Side-chain edits in a nanobody designed against CbiX

The target was the cobalamin biosynthesis protein CbiX from Lentisphaerota, possibly a single domain of it.

Target sequence: MYLILKGKRMTKKAFIIVAHGSRLESANKEILALADNLKHKLSGYSETFHAFLEFTKPTLADTLDTLTEKGINHIIVFPYFLIEGSHLYDIKRIVSKYEELHKNISFCVTSHIGSFPGIEDFIANYLTLTS

The site took in strand residues near the N-terminus, neighboring loops, and a helix and strand toward the C-terminus. The binder was a 121-residue nanobody (VHH) that met this surface with all three CDR loops.

Starting binder sequence: QVQLVESGGGLVQAGGSLRLSCAASGFIPSIPRVRWYRQAPGKEREWVAAINLNLGNKYYADSVKGRFTISRDNAKNTVYLQMNSLKPEDTAVYYCNVLAHVDPDYSVEYWGQGTQVTVSA

Predicted structure:
Amino acid sequence: MYLILKGKRMTKKAFIIVAHGSRLESANKEILALADNLKHKLSGYSETFHAFLEFTKPTLADTLDTLTEKGINHIIVFPYFLIEGSHLYDIKRIVSKYEELHKNISFCVTSHIGSFPGIEDFIANYLTLTS
Amino acid sequence: QVQLVESGGGLVQAGGSLRLSCAASGFIPSIPRVRWYRQAPGKEREWVAAINLNLGNKYYADSVKGRFTISRDNAKNTVYLQMNSLKPEDTAVYYCNVLAHVDPDYSVEYWGQGTQVTVSA
């Protein structure tokens, strides 16, 4: 699945927002709402998905199965976590297994949200604006 | 624009070694994956090796496995192909190929101009 533009081969991106998941459904619905809002804010040509590690569906593996079956060739996984932990290792391990099975697909795991460049500036700006 | 420059090709005797470099320059967003290809005269271009720069996974074609090693220099945005135990059959123009995050919706594939490797008997 790719396009040719100006003689260059291009492949469409798919984004996966990965959260821990919760037995509390209102928490899971916040992630669904975030994913829906991000679809609007991201470019209209990319596709945005969500996944959970535990407690609810779809799992990260479920979403990766769906994307690899659709012929998506570039998958970017965004860990929606504030702090580093064992779940980041789990995400990378799962994604690496899919890369071994689908060598034609490019996989990337971004930094988790708490380590984004500029996160402190964002927080500081929010705190000063609300005060 | 991403610009790719391969270097390190040359003439070497069978059993020798060469190290190819693929360096990206220009306005460089994220580059998740680098691949090496080669093309001998009169033959189709064939895949040789790949590295995932995000996860660190490395892959090789069967014809080069155990002889070639792909690696990265974390400080210089440079990927290397160390080619050991070279054979006349390895004679080809070697190209690096990158997939780059230069567009919000699409990654763009870029090719270098290639570097000649000639292995004499």

All structures and binding outcomes described here were computed, not measured. Residues are numbered sequentially along each chain, without an antibody numbering scheme. Every edit was made in the binder, and each step was compared with the parent sequence, the best design up to that point.

The first step, Leu99Asn/Tyr106Trp/Ser107Ala in CDR3, was computed to be favorable and became the parent sequence. Tyr106 had lain against target Met10 and Tyr45; the larger tryptophan also reached Leu3, Thr11 and Lys12. Ala107 kept the backbone pairing with target Thr11 and traded a hydrogen bond to His74 for close contact with it and Lys13. Asn99 still touched target His74 but no longer Thr11. Elsewhere, binder Arg33 gained a salt bridge to target Glu99, and binder His101 lost its hydrogen bond to Lys13. The broader aromatic surface may have helped, though no edit was tested alone.

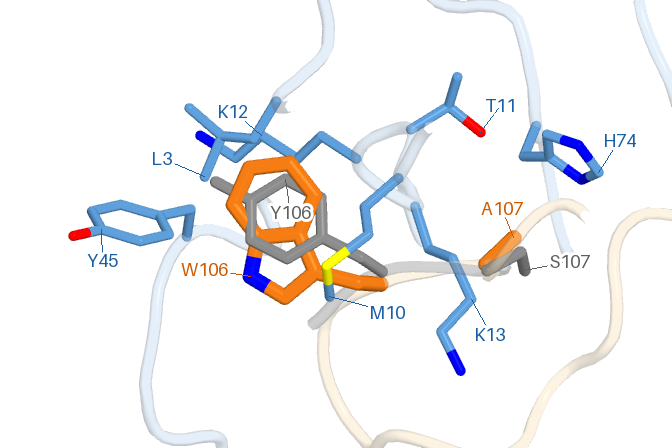
Tyr106Trp and Ser107Ala near target Met10, Thr11 and His74, with old side chains gray, new ones orange and target residues blue. Only one of the repeated predictions is pictured each time, with dashes for its possible hydrogen bonds; the discussion ignores those that don't recur across predictions.

Asp105Glu/Trp106Thr/Ala107Gly, also in CDR3, ranked far worse and could not be placed reliably on the target. In the parent sequence, Asp105 had hydrogen-bonded to target Lys13 and Ser46. Threonine offers little of tryptophan's surface, and glycine may have loosened the backbone paired with target Thr11.

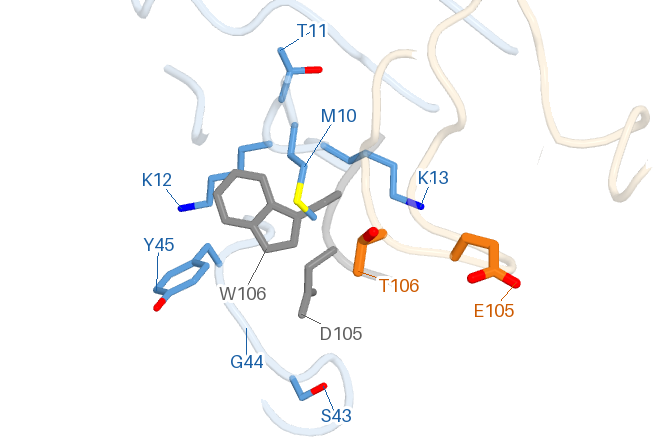
Asp105Glu and Trp106Thr overlaid on the parent pose, near target Met10, Lys12 and Tyr45.

Arg33Pro/Asn52Ser/Leu55Ile was much less likely to bind, by the model, and its position was uncertain. CDR1 Arg33 and CDR2 Asn52 had both engaged target Glu99 and nearby backbone, while Leu55 rested against target Val95 and Phe107. Proline donates no hydrogen bonds and serine is shorter than asparagine, so this polar network was probably disrupted.

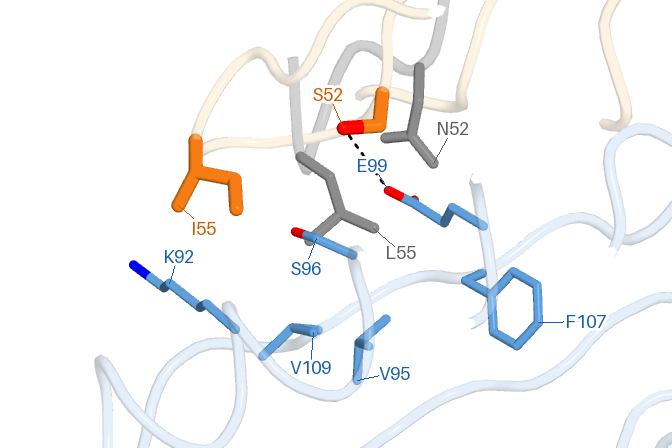
Leu55Ile and Asn52Ser beside target Val95, Glu99 and Phe107.

The predicted effect of Ala107Gln/Glu109Pro was strongly negative, with no dependable binding mode. These CDR3 residues had paired backbone to backbone with target Thr11 and Arg9, respectively. Proline lacks the amide hydrogen used in strand pairing, and glutamine may have been too bulky beside target Lys13 and His74.

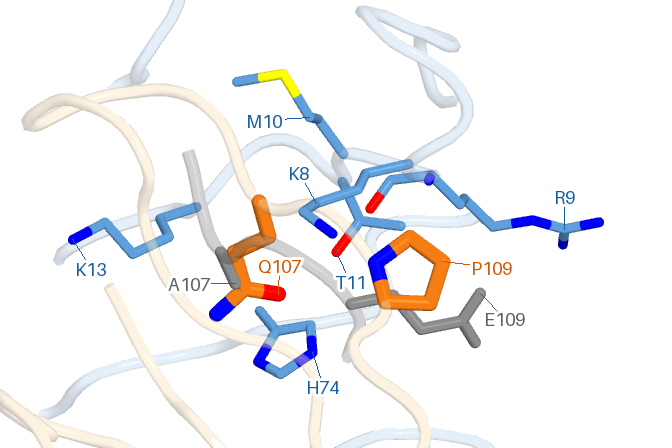
Ala107Gln and Glu109Pro overlaid on the parent pose, along target Arg9, Thr11 and His74.

Asn54Gly/Val108Ile was a far poorer predicted binder and found no well-defined placement. CDR2 Asn54 had touched target Cys108 and hydrogen-bonded to the Val109 backbone; CDR3 Val108 had sat against target Lys8 and Met10. Losing the asparagine side chain may have mattered, although isoleucine's extra bulk could also have contributed.

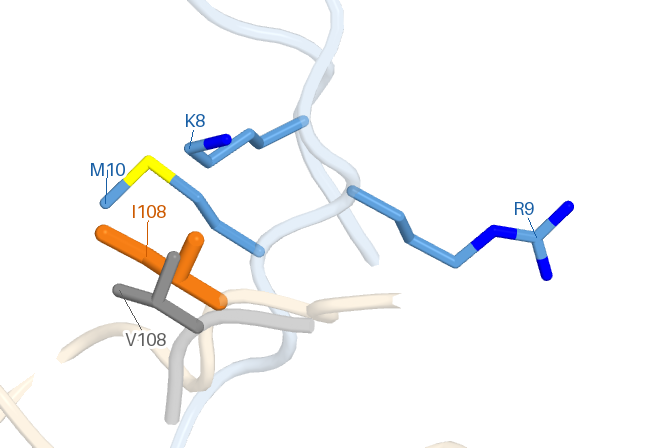
Val108Ile overlaid on the parent pose, near target Lys8 and Met10.

Asn52Tyr/Asn54Val/Tyr110Asp ranked much worse, and the model could not settle on a complex. The asparagines had hydrogen-bonded to the target backbone at Phe107 and Val109, a role that bulky tyrosine and nonpolar valine seem unsuited to fill. Aspartate also removed the CDR3 ring that had leaned on target Lys8.

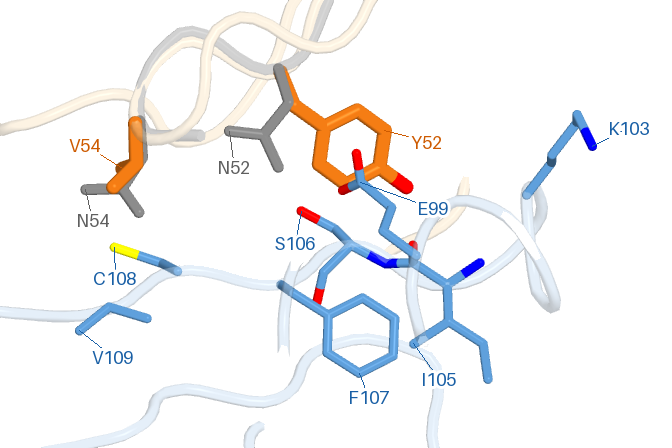
Asn52Tyr and Asn54Val overlaid on the parent pose, facing target Glu99, Phe107 and Val109.

Tyr59Ile/Val108Ser/Tyr110Phe was computed to be highly unfavorable, leaving the binding geometry unresolved. CDR2 Tyr59 had hydrogen-bonded to target Glu99 and lain across Glu100 and Lys103. Isoleucine cannot supply that bond, serine offers less nonpolar surface to target Met10, and phenylalanine drops a hydroxyl near Lys8. Their separate costs were unknown.

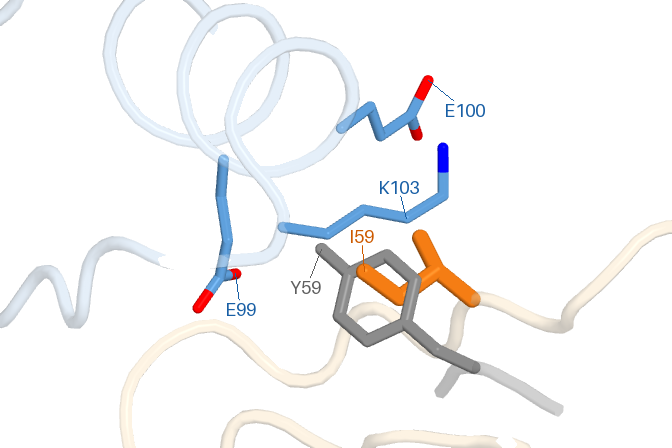
Tyr59Ile beside target Glu99, Glu100 and Lys103.

For Arg33Asp/Tyr59Glu/Trp106Asp, the predicted effect was sharply negative, and no credible arrangement emerged. Two partners of target Glu99 became acids, probably replacing attraction with repulsion. The third acid took the place of the ring that had covered target Leu3 and Met10.

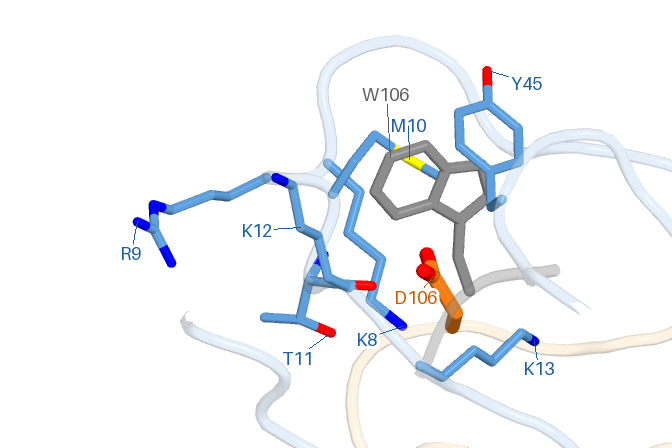
Trp106Asp near target Met10, Lys12 and Tyr45.

Asn54Gly/Asn57Arg/Tyr110Phe was far less likely to bind, by the model, and lacked a trustworthy placement. CDR2 Asn57 had hydrogen-bonded to target Ser96 and Glu99. Arginine could complement the glutamate in charge but may have been too long. The other edits, which removed the bond to target Val109 and a hydroxyl near Lys8, had each appeared in an earlier rejected step.

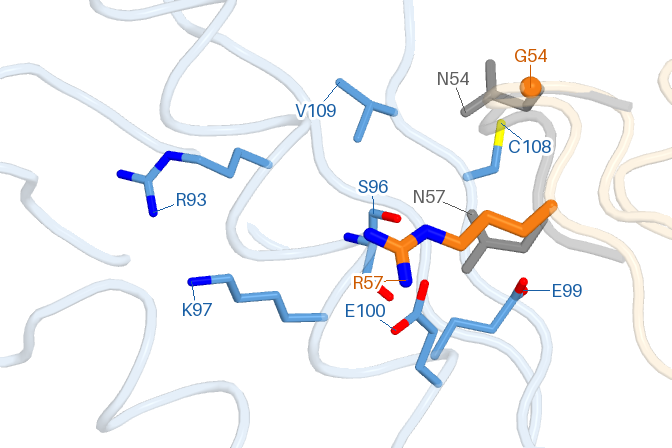
Asn57Arg and Asn54Gly overlaid on the parent pose, near target Ser96, Glu99 and Val109.

Leu55Gln/Tyr59Ala/Trp106Lys was a much poorer predicted binder, with no clear position on the target. Glutamine put a polar group where leucine had met target Val95 and Phe107, and alanine removed a hydrogen-bonding partner of Glu99. Lysine presumably replaced the tryptophan ring poorly, while bringing positive charge close to target Lys12.

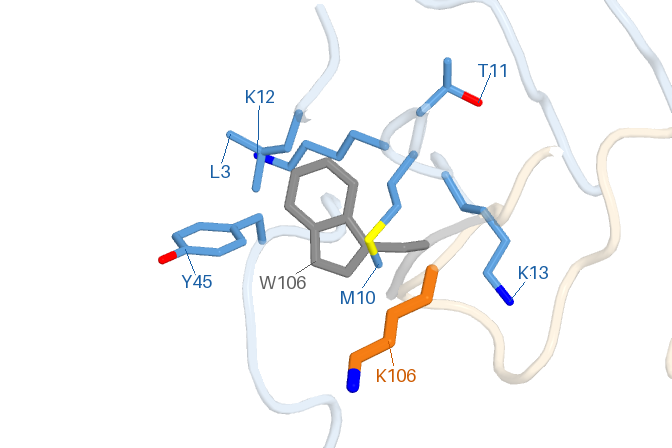
Trp106Lys overlaid on the parent pose, near target Leu3, Met10 and Lys12.

Pro32Tyr/Trp106Ser/Ala107Gly ranked far below the parent sequence and yielded no reliable complex. CDR1 Pro32 had touched target Cys108, and tyrosine may have crowded that spot or reshaped the loop. In CDR3, a small residue followed by glycine again stripped away surface that had faced target Met10 and His74.

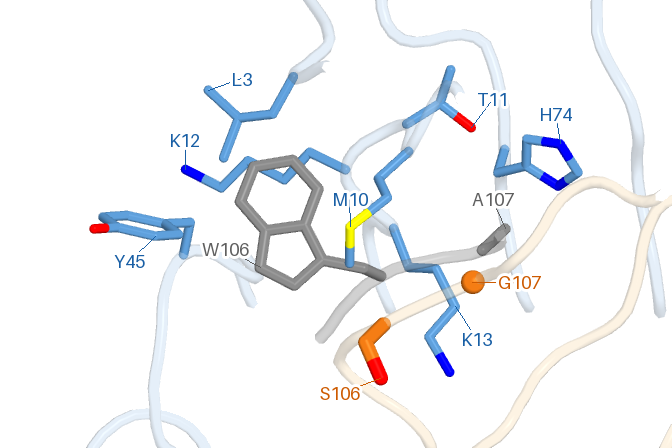
Trp106Ser and Ala107Gly overlaid on the parent pose, near target Met10, Thr11 and His74.

Ala107Asn/Glu109Tyr was computed to be very unfavorable, and its placement was doubtful. Both new residues could in principle still pair with the backbone of target Thr11 and Arg9. Asparagine may instead have crowded the space that had accommodated serine and alanine, while tyrosine removed a negative charge beside target Arg9.

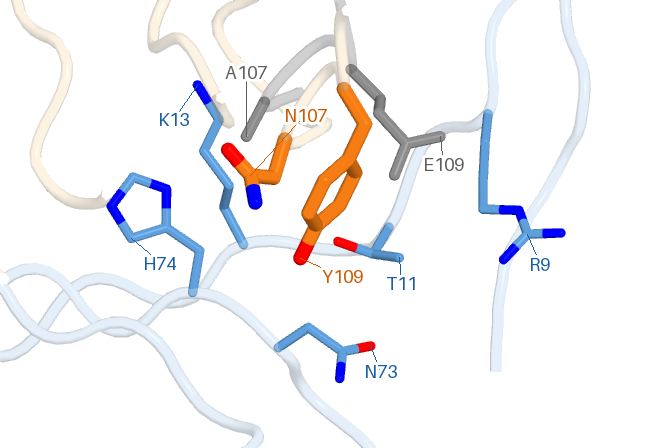
Ala107Asn and Glu109Tyr near target Arg9, Thr11 and His74.

Tyr59Leu/Trp106Met had a large negative predicted effect, again without a defined binding mode. Both replacements were hydrophobic, but leucine cannot hydrogen-bond to target Glu99, and methionine offers no broad, flat face to target Met10 and its neighbors. Hydrophobicity alone was apparently insufficient in at least one of these positions.

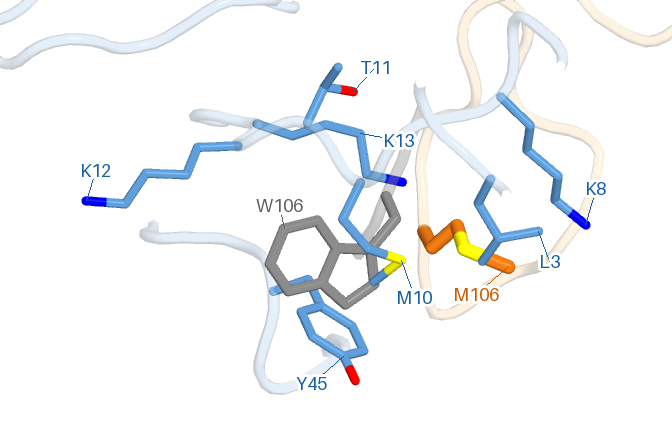
Trp106Met among target Leu3, Met10 and Lys12.

Ala100Val/Asp105Glu in CDR3 was a far better predicted binder and became the parent sequence. The longer Glu105 gave up aspartate's contacts with target Ser43 and Ser46 and formed a salt bridge with Lys12, while still touching Tyr45 and pairing with the Lys13 backbone. Position 100 made no lasting target contact before or after, so any contribution was probably indirect. Binder Asn99 and His101 gained hydrogen bonds to target Thr11 and Lys13, and binder Ile31 reached His74; His101 left target Ile76, and Trp106 left Tyr45. The salt bridge was a plausible cause, though not an isolated one. The result also suggested that the earlier setback with Asp105Glu came from its companion edits.

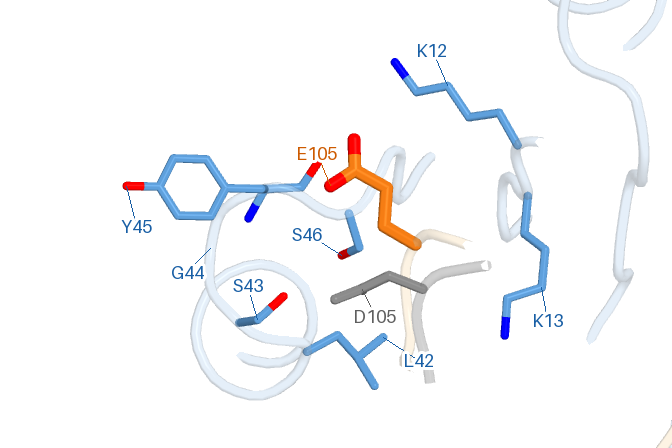
Asp105Glu near target Lys12, Lys13, Tyr45 and Ser46.

His101Pro/Val102Ala in CDR3 ranked far worse and could not be positioned with any certainty. His101 had hydrogen-bonded to target Lys13, and Val102 had touched Met10. Proline removed the polar side chain and may have bent the loop, while alanine offered less nonpolar surface.

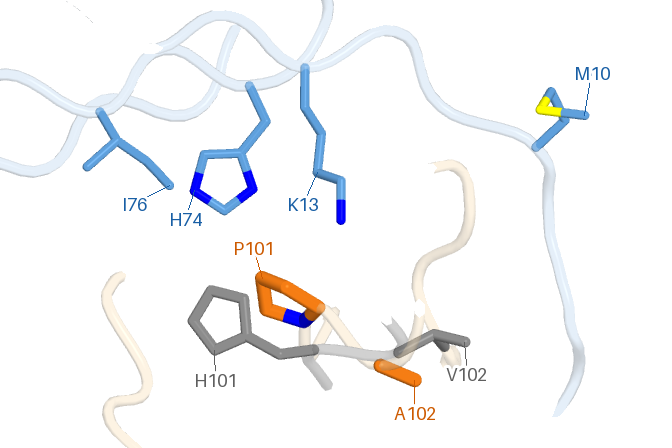
His101Pro and Val102Ala near target Met10, Lys13 and His74.

The best design overall carried Leu99Asn/Ala100Val/Asp105Glu/Tyr106Trp/Ser107Ala. It ranked far better than the starting binder, and its predicted interface was moderately confident.

Final binder sequence: QVQLVESGGGLVQAGGSLRLSCAASGFIPSIPRVRWYRQAPGKEREWVAAINLNLGNKYYADSVKGRFTISRDNAKNTVYLQMNSLKPEDTAVYYCNVNVHVDPEWAVEYWGQGTQVTVSA

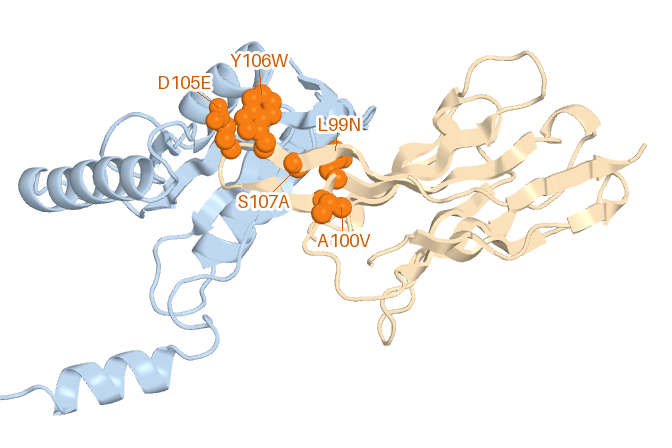
The final complex, with the target pale blue, the binder pale orange and side chains that differ from the start as orange spheres.

The predictions favored a CDR3 whose backbone paired with target Arg9, Thr11 and Lys13 through binder positions 109, 107 and 105. They favored glutamate at 105 to reach target Lys12, a large aromatic ring at 106 over Met10, and a small side chain such as alanine at 107. On the other part of the site, they favored keeping binder Arg33, Asn52 and Tyr59 as hydrogen-bond donors around target Glu99, Asn54 and Asn57 as compact polar contacts, and Leu55 against target Val95 and Phe107. They disfavored acids facing target Glu99, loss of the rings at binder positions 59 and 106, glycine or larger side chains at 107, and proline at 33, 101 or 109. Because every step combined edits, these preferences remained inferences about individual positions.